The target is UPF0225 protein A7K98_10375, from Enterobacterales. Its binding site spans helices, strands and loops, and mixes hydrophobic side chains with charged ones.

Target sequence: MSTEPCPCGSQQNYDHCCGRYISGTQIAPDAQSLMRSRYTAYQRGNVPWLIESWHQSQRSPGLEQLISANLSETQWLGLNVISHDYNNDSNEAFVTFFARYCEKNQTSAIYERSRFIREEQHWYYVDGVHLQAGRNDTCPCGSGRKYKKCCGQ

The starting design is a helical minibinder of 67 residues: NLAGYDPEEREMLEYIRKAEEVLRRMKEQRRRQGLDPEERAGDDWFMRQVARRAERYRRELARRRRQ

Predicted starting complex, target first:
Amino acid sequence: MSTEPCPCGSQQNYDHCCGRYISGTQIAPDAQSLMRSRYTAYQRGNVPWLIESWHQSQRSPGLEQLISANLSETQWLGLNVISHDYNNDSNEAFVTFFARYCEKNQTSAIYERSRFIREEQHWYYVDGVHLQAGRNDTCPCGSGRKYKKCCGQ
Amino acid sequence: NLAGYDPEEREMLEYIRKAEEVLRRMKEQRRRQGLDPEERAGDDWFMRQVARRAERYRRELARRRRQ
């Protein structure tokens, strides 16, 4: 566990990266760090962290079971954080990312602009908007290839 | 409601009911927050996956009931 690379792609060990936030030994310092910790929690099946890091306005009875059902069928293949929009005096931030996954032998991706809110020094995920890459766009995965010839195939 | 369904079908029905309740509540909460629903609410990956699985279960249950 302590020597395991963090799934978020930071090149750090889990315990010195997302593990610090998921365990509660440190508060995620920005929305990007929180977003990376949520990706790691999906990959590791950490449902409690997914609920705790979700803004309370979005929590509902039954959420845990729905999260668990979707996690059991998904293998995560990698994360690329594309942008992080925030204002120093704002309690709102946006993170745009591309996360690849495999489900039932089919590769797919999340391409989403996610919104985060800071309350009492803690960042929380609120919601997000699906994005679509154009066929001739540089692929959001970061490969440098056109989308239609990379993740869009 | 559950009479005549096998255990797998009961799990599908339970999932559908919970999904509908959670999705409805999440959309309502986002609307109350005054957020632009076209740009921020209800289109994240999780909500899309929940809705997709519930629809798949509805179609499968309908298929089984025709047999």

Every structure and binding verdict here comes from prediction, not measurement. Each candidate is made from the best design so far, called the template, and compared with it. Substitutions are always in the binder.

## Candidate 1: R52H

The model predicts that R52H weakens the interface. In helix 3, R52 forms a salt bridge with the target's E103, whereas histidine makes no steady contact. Being shorter and mostly uncharged, it probably cannot replace that pairing. The template stays.

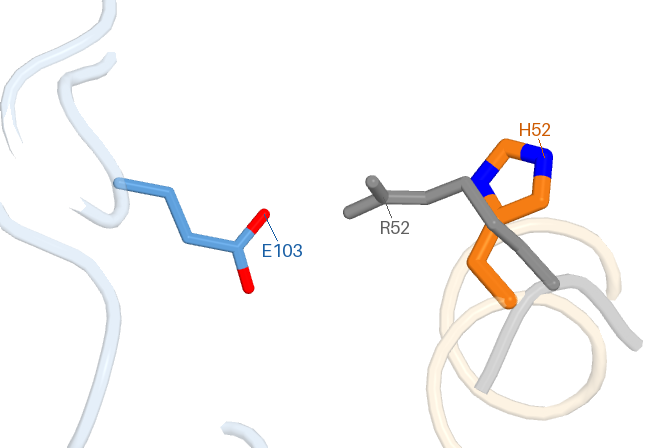
R52H beside target E103, with the old side chain gray, the new one orange and target residues blue. The close-ups each come from a single predicted structure, whose polar contacts are dashed; the text counts only contacts that most of the models share.

## Candidate 2: Y15D and D44L

With Y15D and D44L applied, predicted binding is maintained. Position 15, in helix 1, stops packing against target L66 and A69. Loop position 44 trades hydrogen bonds to target Y125 and G128 for added packing on D127. Gains may offset losses, and neither substitution is kept.

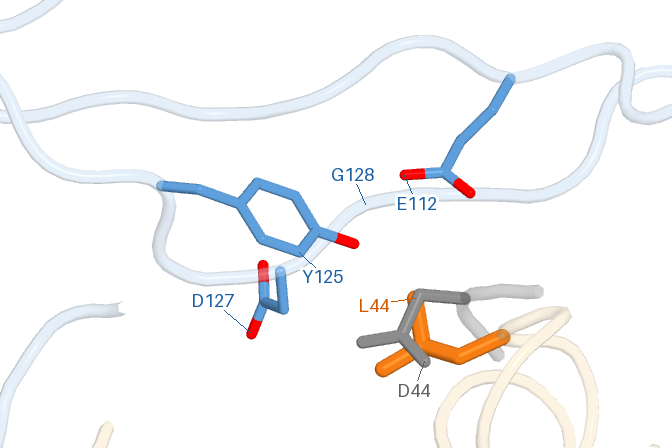
D44L among target E112, Y125, D127 and G128.

## Candidate 3: Q29K and Q49L

Prediction places Q29K with Q49L level with the template. In helix 1, K29 replaces packing on target S57 with hydrogen bonds to the backbone of S57 and R59. In helix 3, L49 reaches the target's hydrophobic W76, Y101 and I110, where glutamine made little contact. Binder R30 loses its salt bridge to target D127, perhaps cancelling these gains. The template stays.

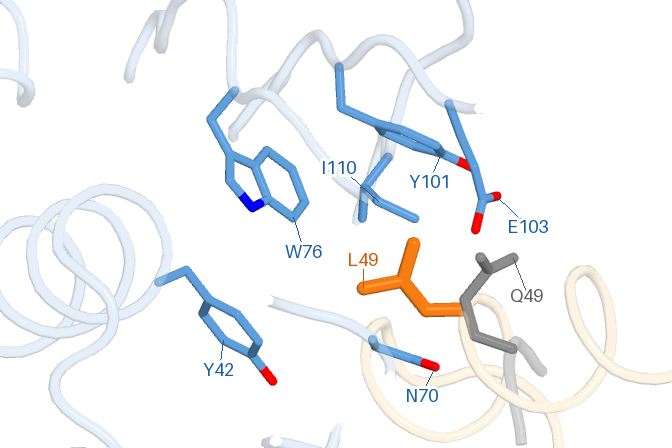
Q49L near target W76, Y101 and I110.

## Candidate 4: Q49N and R53A

Once Q49N and R53A are made, the modelled interaction is preserved. Position 49 still only grazes the target. In helix 3, alanine gives up arginine's contacts with target A69 and its salt bridge to E73, suggesting that these are dispensable. Neither substitution is kept.

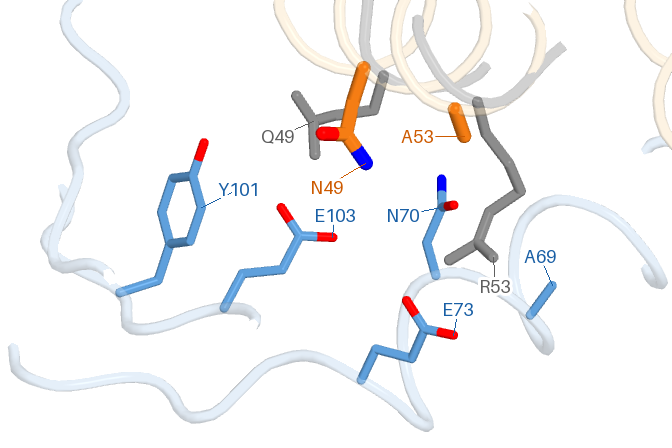
Q49N and R53A with target A69, N70, E73 and E103.

## Candidate 5: D43L

The D43L variant is expected to bind about as well as the template. Position 43, in helix 2, loses a backbone hydrogen bond with target H130, while binder R30 gains one to target G128, possibly in compensation. The template is unchanged.

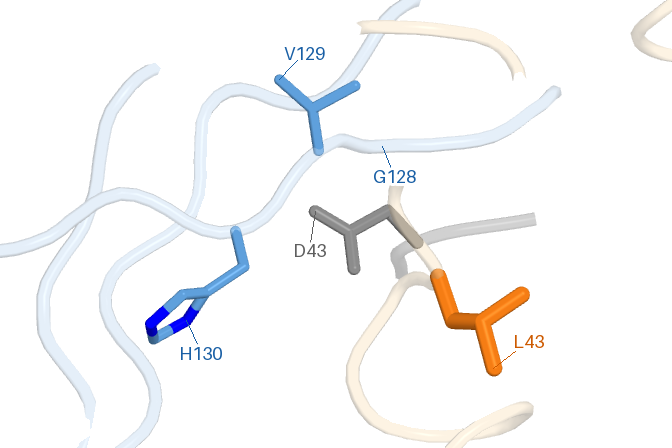
D43L beside target G128, V129 and H130.

## Candidate 6: D43V and Q49M

The model says D43V with Q49M weakens the interface. V43 loses the bond to target H130, as leucine did. M49 packs against target T74, W76, Y101 and I110, but binder W45 loses its hold on target Y101. Methionine may compete with that tryptophan, though valine could share the blame. Both are dropped.

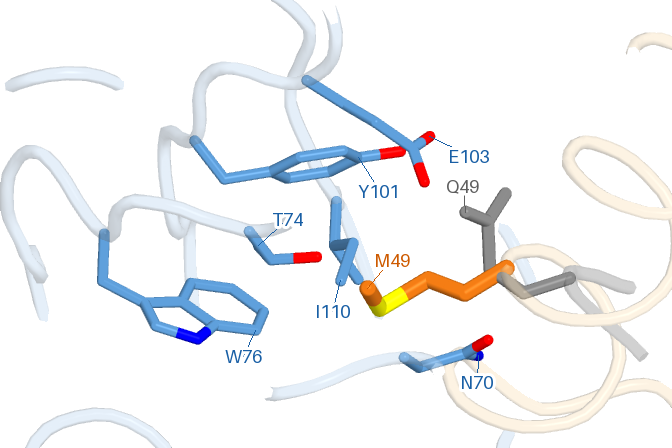
Q49M among target T74, W76, Y101 and I110.

## Candidate 7: D44G and F46Y

With D44G and F46Y applied, computed binding is reduced. Glycine loses the hydrogen bonds to target Y125 and G128 and may loosen the loop. In helix 3, Y46 keeps phenylalanine's contacts with target W54 and I67 but loses L63 and L66, perhaps because its hydroxyl suits this hydrophobic patch poorly. The template stays.

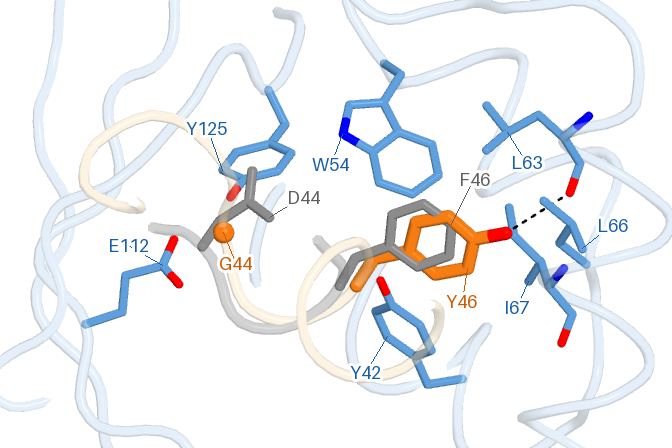
F46Y and D44G with target W54, L63, L66, I67 and Y125.

## Candidate 8: Y15E and V50A

Prediction ranks Y15E with V50A below the template. Glutamate loses tyrosine's packing on target L66 and A69, and alanine in helix 3 scarcely reaches L66, which valine covered. Since candidate 2 tolerates losing Y15, the cost may come from V50A or from uncovering this leucine twice over. Both are dropped.

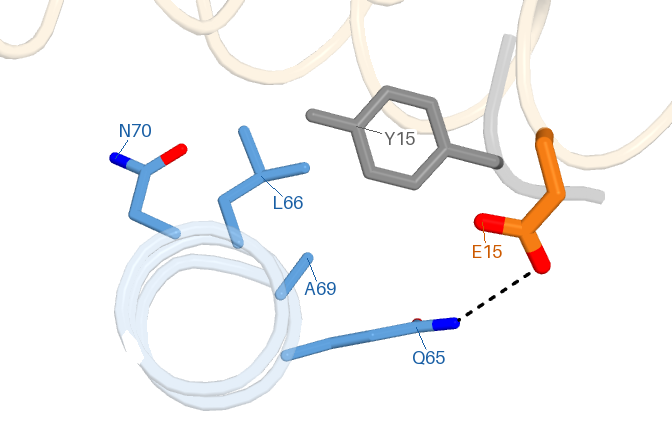
Y15E near target Q65, L66, A69 and N70.

## Candidate 9: K18I

Once K18I is made, the predicted interaction is strengthened. In helix 1, lysine only brushes target Q65 and L66, whereas isoleucine rests against G62 and L66. A branched nonpolar side chain probably covers this helix surface better than a flexible, charged one. This candidate becomes the template.

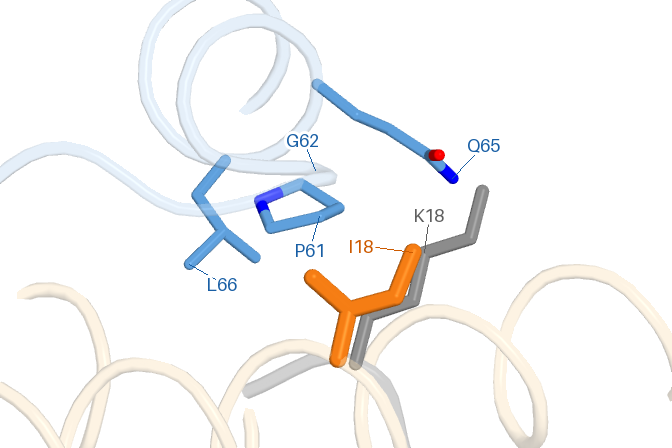
K18I beside target P61, G62, Q65 and L66.

## Candidate 10: M26K

The M26K variant is predicted to match the new template. This helix 1 position exchanges packing on target W54 for a hydrogen bond to Q58 and a salt bridge with D127. Binder R30 loses contacts with those same two partners, so lysine may simply take its place. M26 stays.

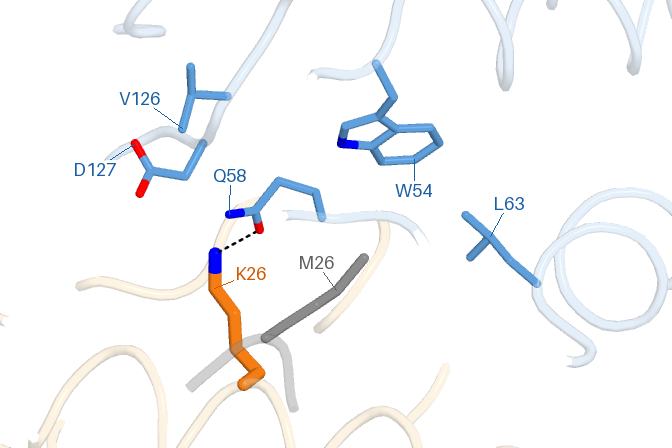
M26K among target W54, Q58 and D127.

## Candidate 11: F46A and R48H

According to the model, F46A with R48H greatly weakens the interface. Alanine touches target Y42 and I67 but loses the ring's contacts with W54 and L63, probably leaving a cavity. In helix 3, H48 loses arginine's packing on target H130. Their effects cannot be separated, and both are dropped.

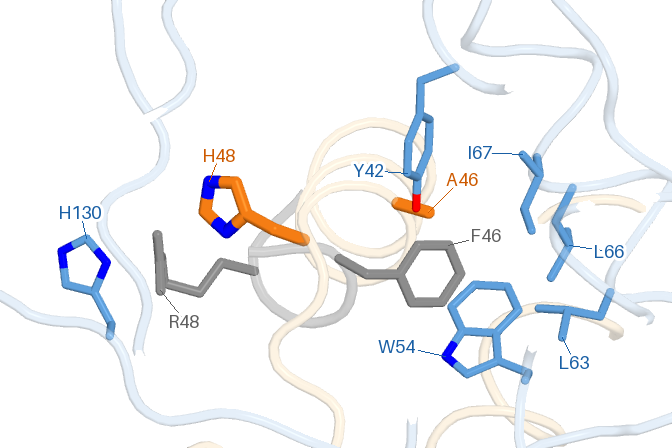
F46A and R48H with target Y42, W54, L63, I67 and H130.

## Candidate 12: L35K

With L35K applied, binding is expected to hold steady. This loop leucine lies at the fringe of target R115 and D127. Lysine brings a like charge near that arginine, apparently at little cost, perhaps because water screens it. L35 stays.

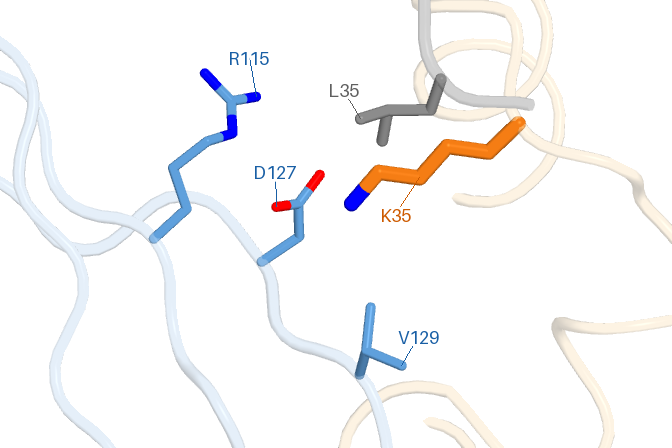
L35K near target R115, D127 and V129.

## Candidate 13: V22Y and R53L

Prediction places V22Y with R53L above the template. In helix 1, the larger tyrosine keeps valine's contact with target L66 and extends to S60. L53 still packs on target A69 but sheds arginine's hydrogen bonds and its salt bridge to E73. Broader packing may explain the gain, though neither substitution is tested alone. Both enter the template.

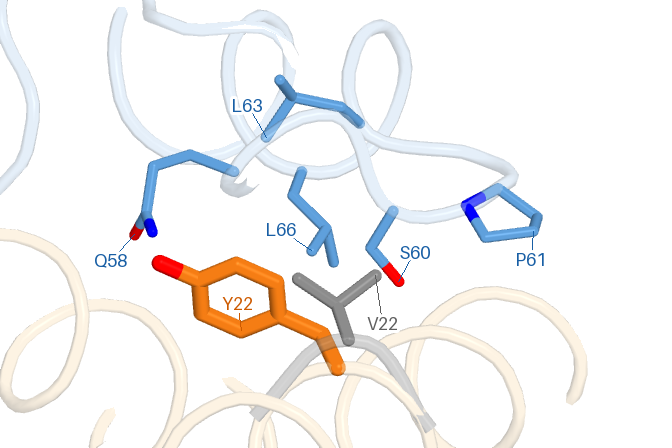
V22Y beside target S60, P61, L63 and L66.

## Candidate 14: Y22V and W45F

Once Y22V and W45F are made, the modelled interaction is undermined. Returning to valine removes the contact with target S60. In helix 3, F45 still packs on target W76, Y101 and I110, but lacks tryptophan's reach to Y42 and its hydrogen bond to Y101. Either loss could matter, and the template stays.

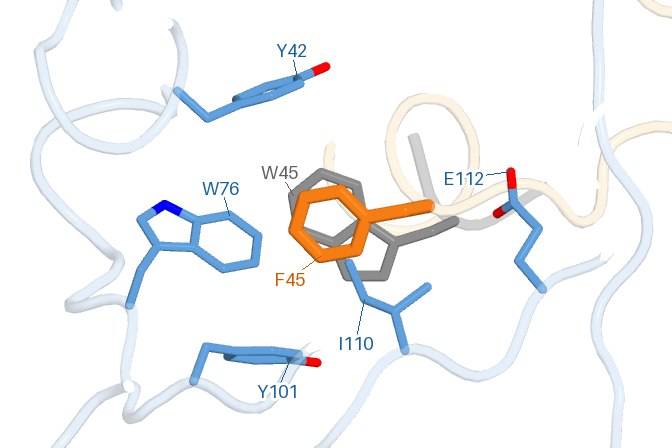
W45F among target Y42, W76, Y101 and I110.

## Candidate 15: R30Y and D43K

The variant with R30Y and D43K is a stronger predicted binder than the template. In helix 1, Y30 packs against and hydrogen-bonds to target D127, replacing arginine's bond to the G128 backbone. Where aspartate made only glancing contact, K43 lies against target V129 and pairs its backbone with that of H130. Together they appear to grip this strand better, and both are carried forward.

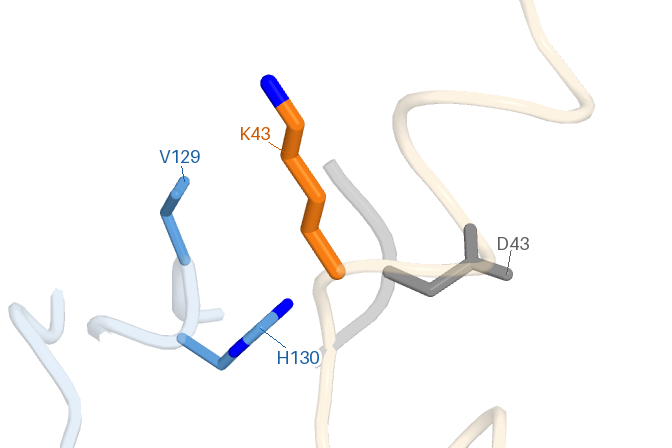
D43K beside target V129 and H130.

## Candidate 16: Y15H and D44R

The model predicts that Y15H with D44R weakens the interface. Histidine loses tyrosine's packing on target L66 and A69 and its hydrogen bond to N70. R44 removes a like-charge approach to target E112 and reaches Q58 and D127, but gives up the bond to G128. The losses seem to outweigh the gains, and both substitutions are dropped.

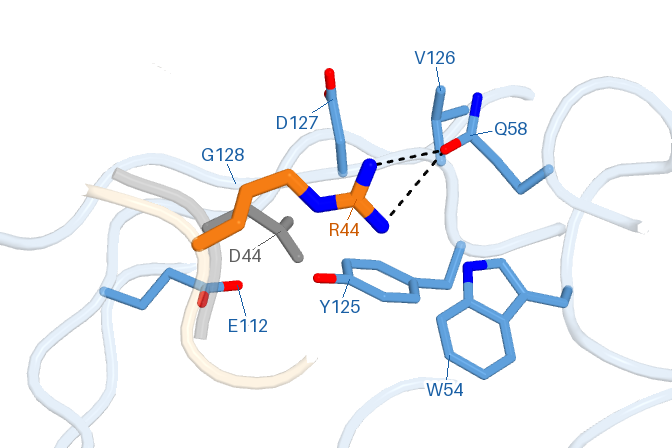
D44R among target Q58, E112, D127 and G128.

## The final design

Candidate 15 is the best overall, carrying K18I, V22Y, R30Y, D43K and R53L. Its predicted binding is far better than that of the start, and its interface is modelled with confidence.

Final sequence: NLAGYDPEEREMLEYIRIAEEYLRRMKEQYRRQGLDPEERAGKDWFMRQVARLAERYRRELARRRRQ

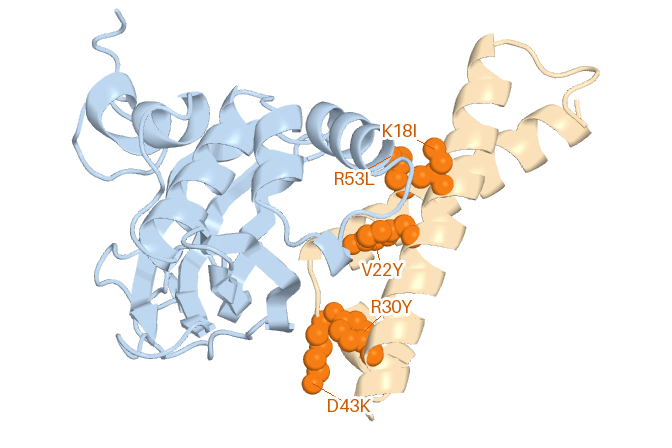
The final complex, with the target pale blue, the binder pale orange and side chains that differ from the start as orange spheres.

## What this target wants

The predictions favor hydrophobic cover around the target's L66, supplied by binder Y15, I18, Y22, F46 and V50. Isoleucine at 18 is the only gain isolated by a single substitution. Binder F46 and W45 appear to be aromatic anchors, the first against target W54, L63 and I67, the second against Y42, W76, Y101 and I110, although that evidence comes from paired substitutions.

Around this core, the predictions favor arginine at binder position 52, opposite target E103, along with the binder pairs Y22 with L53 and Y30 with K43. Binder positions 26 and 35 accept lysine without benefit, and extra packing from position 49 brings no net gain in the pairs tried.

The predictions advise against histidine at binder position 52, and against combinations that shrink W45, F46, R48 or V50, add a hydroxyl at 46, or put glycine or arginine at 44.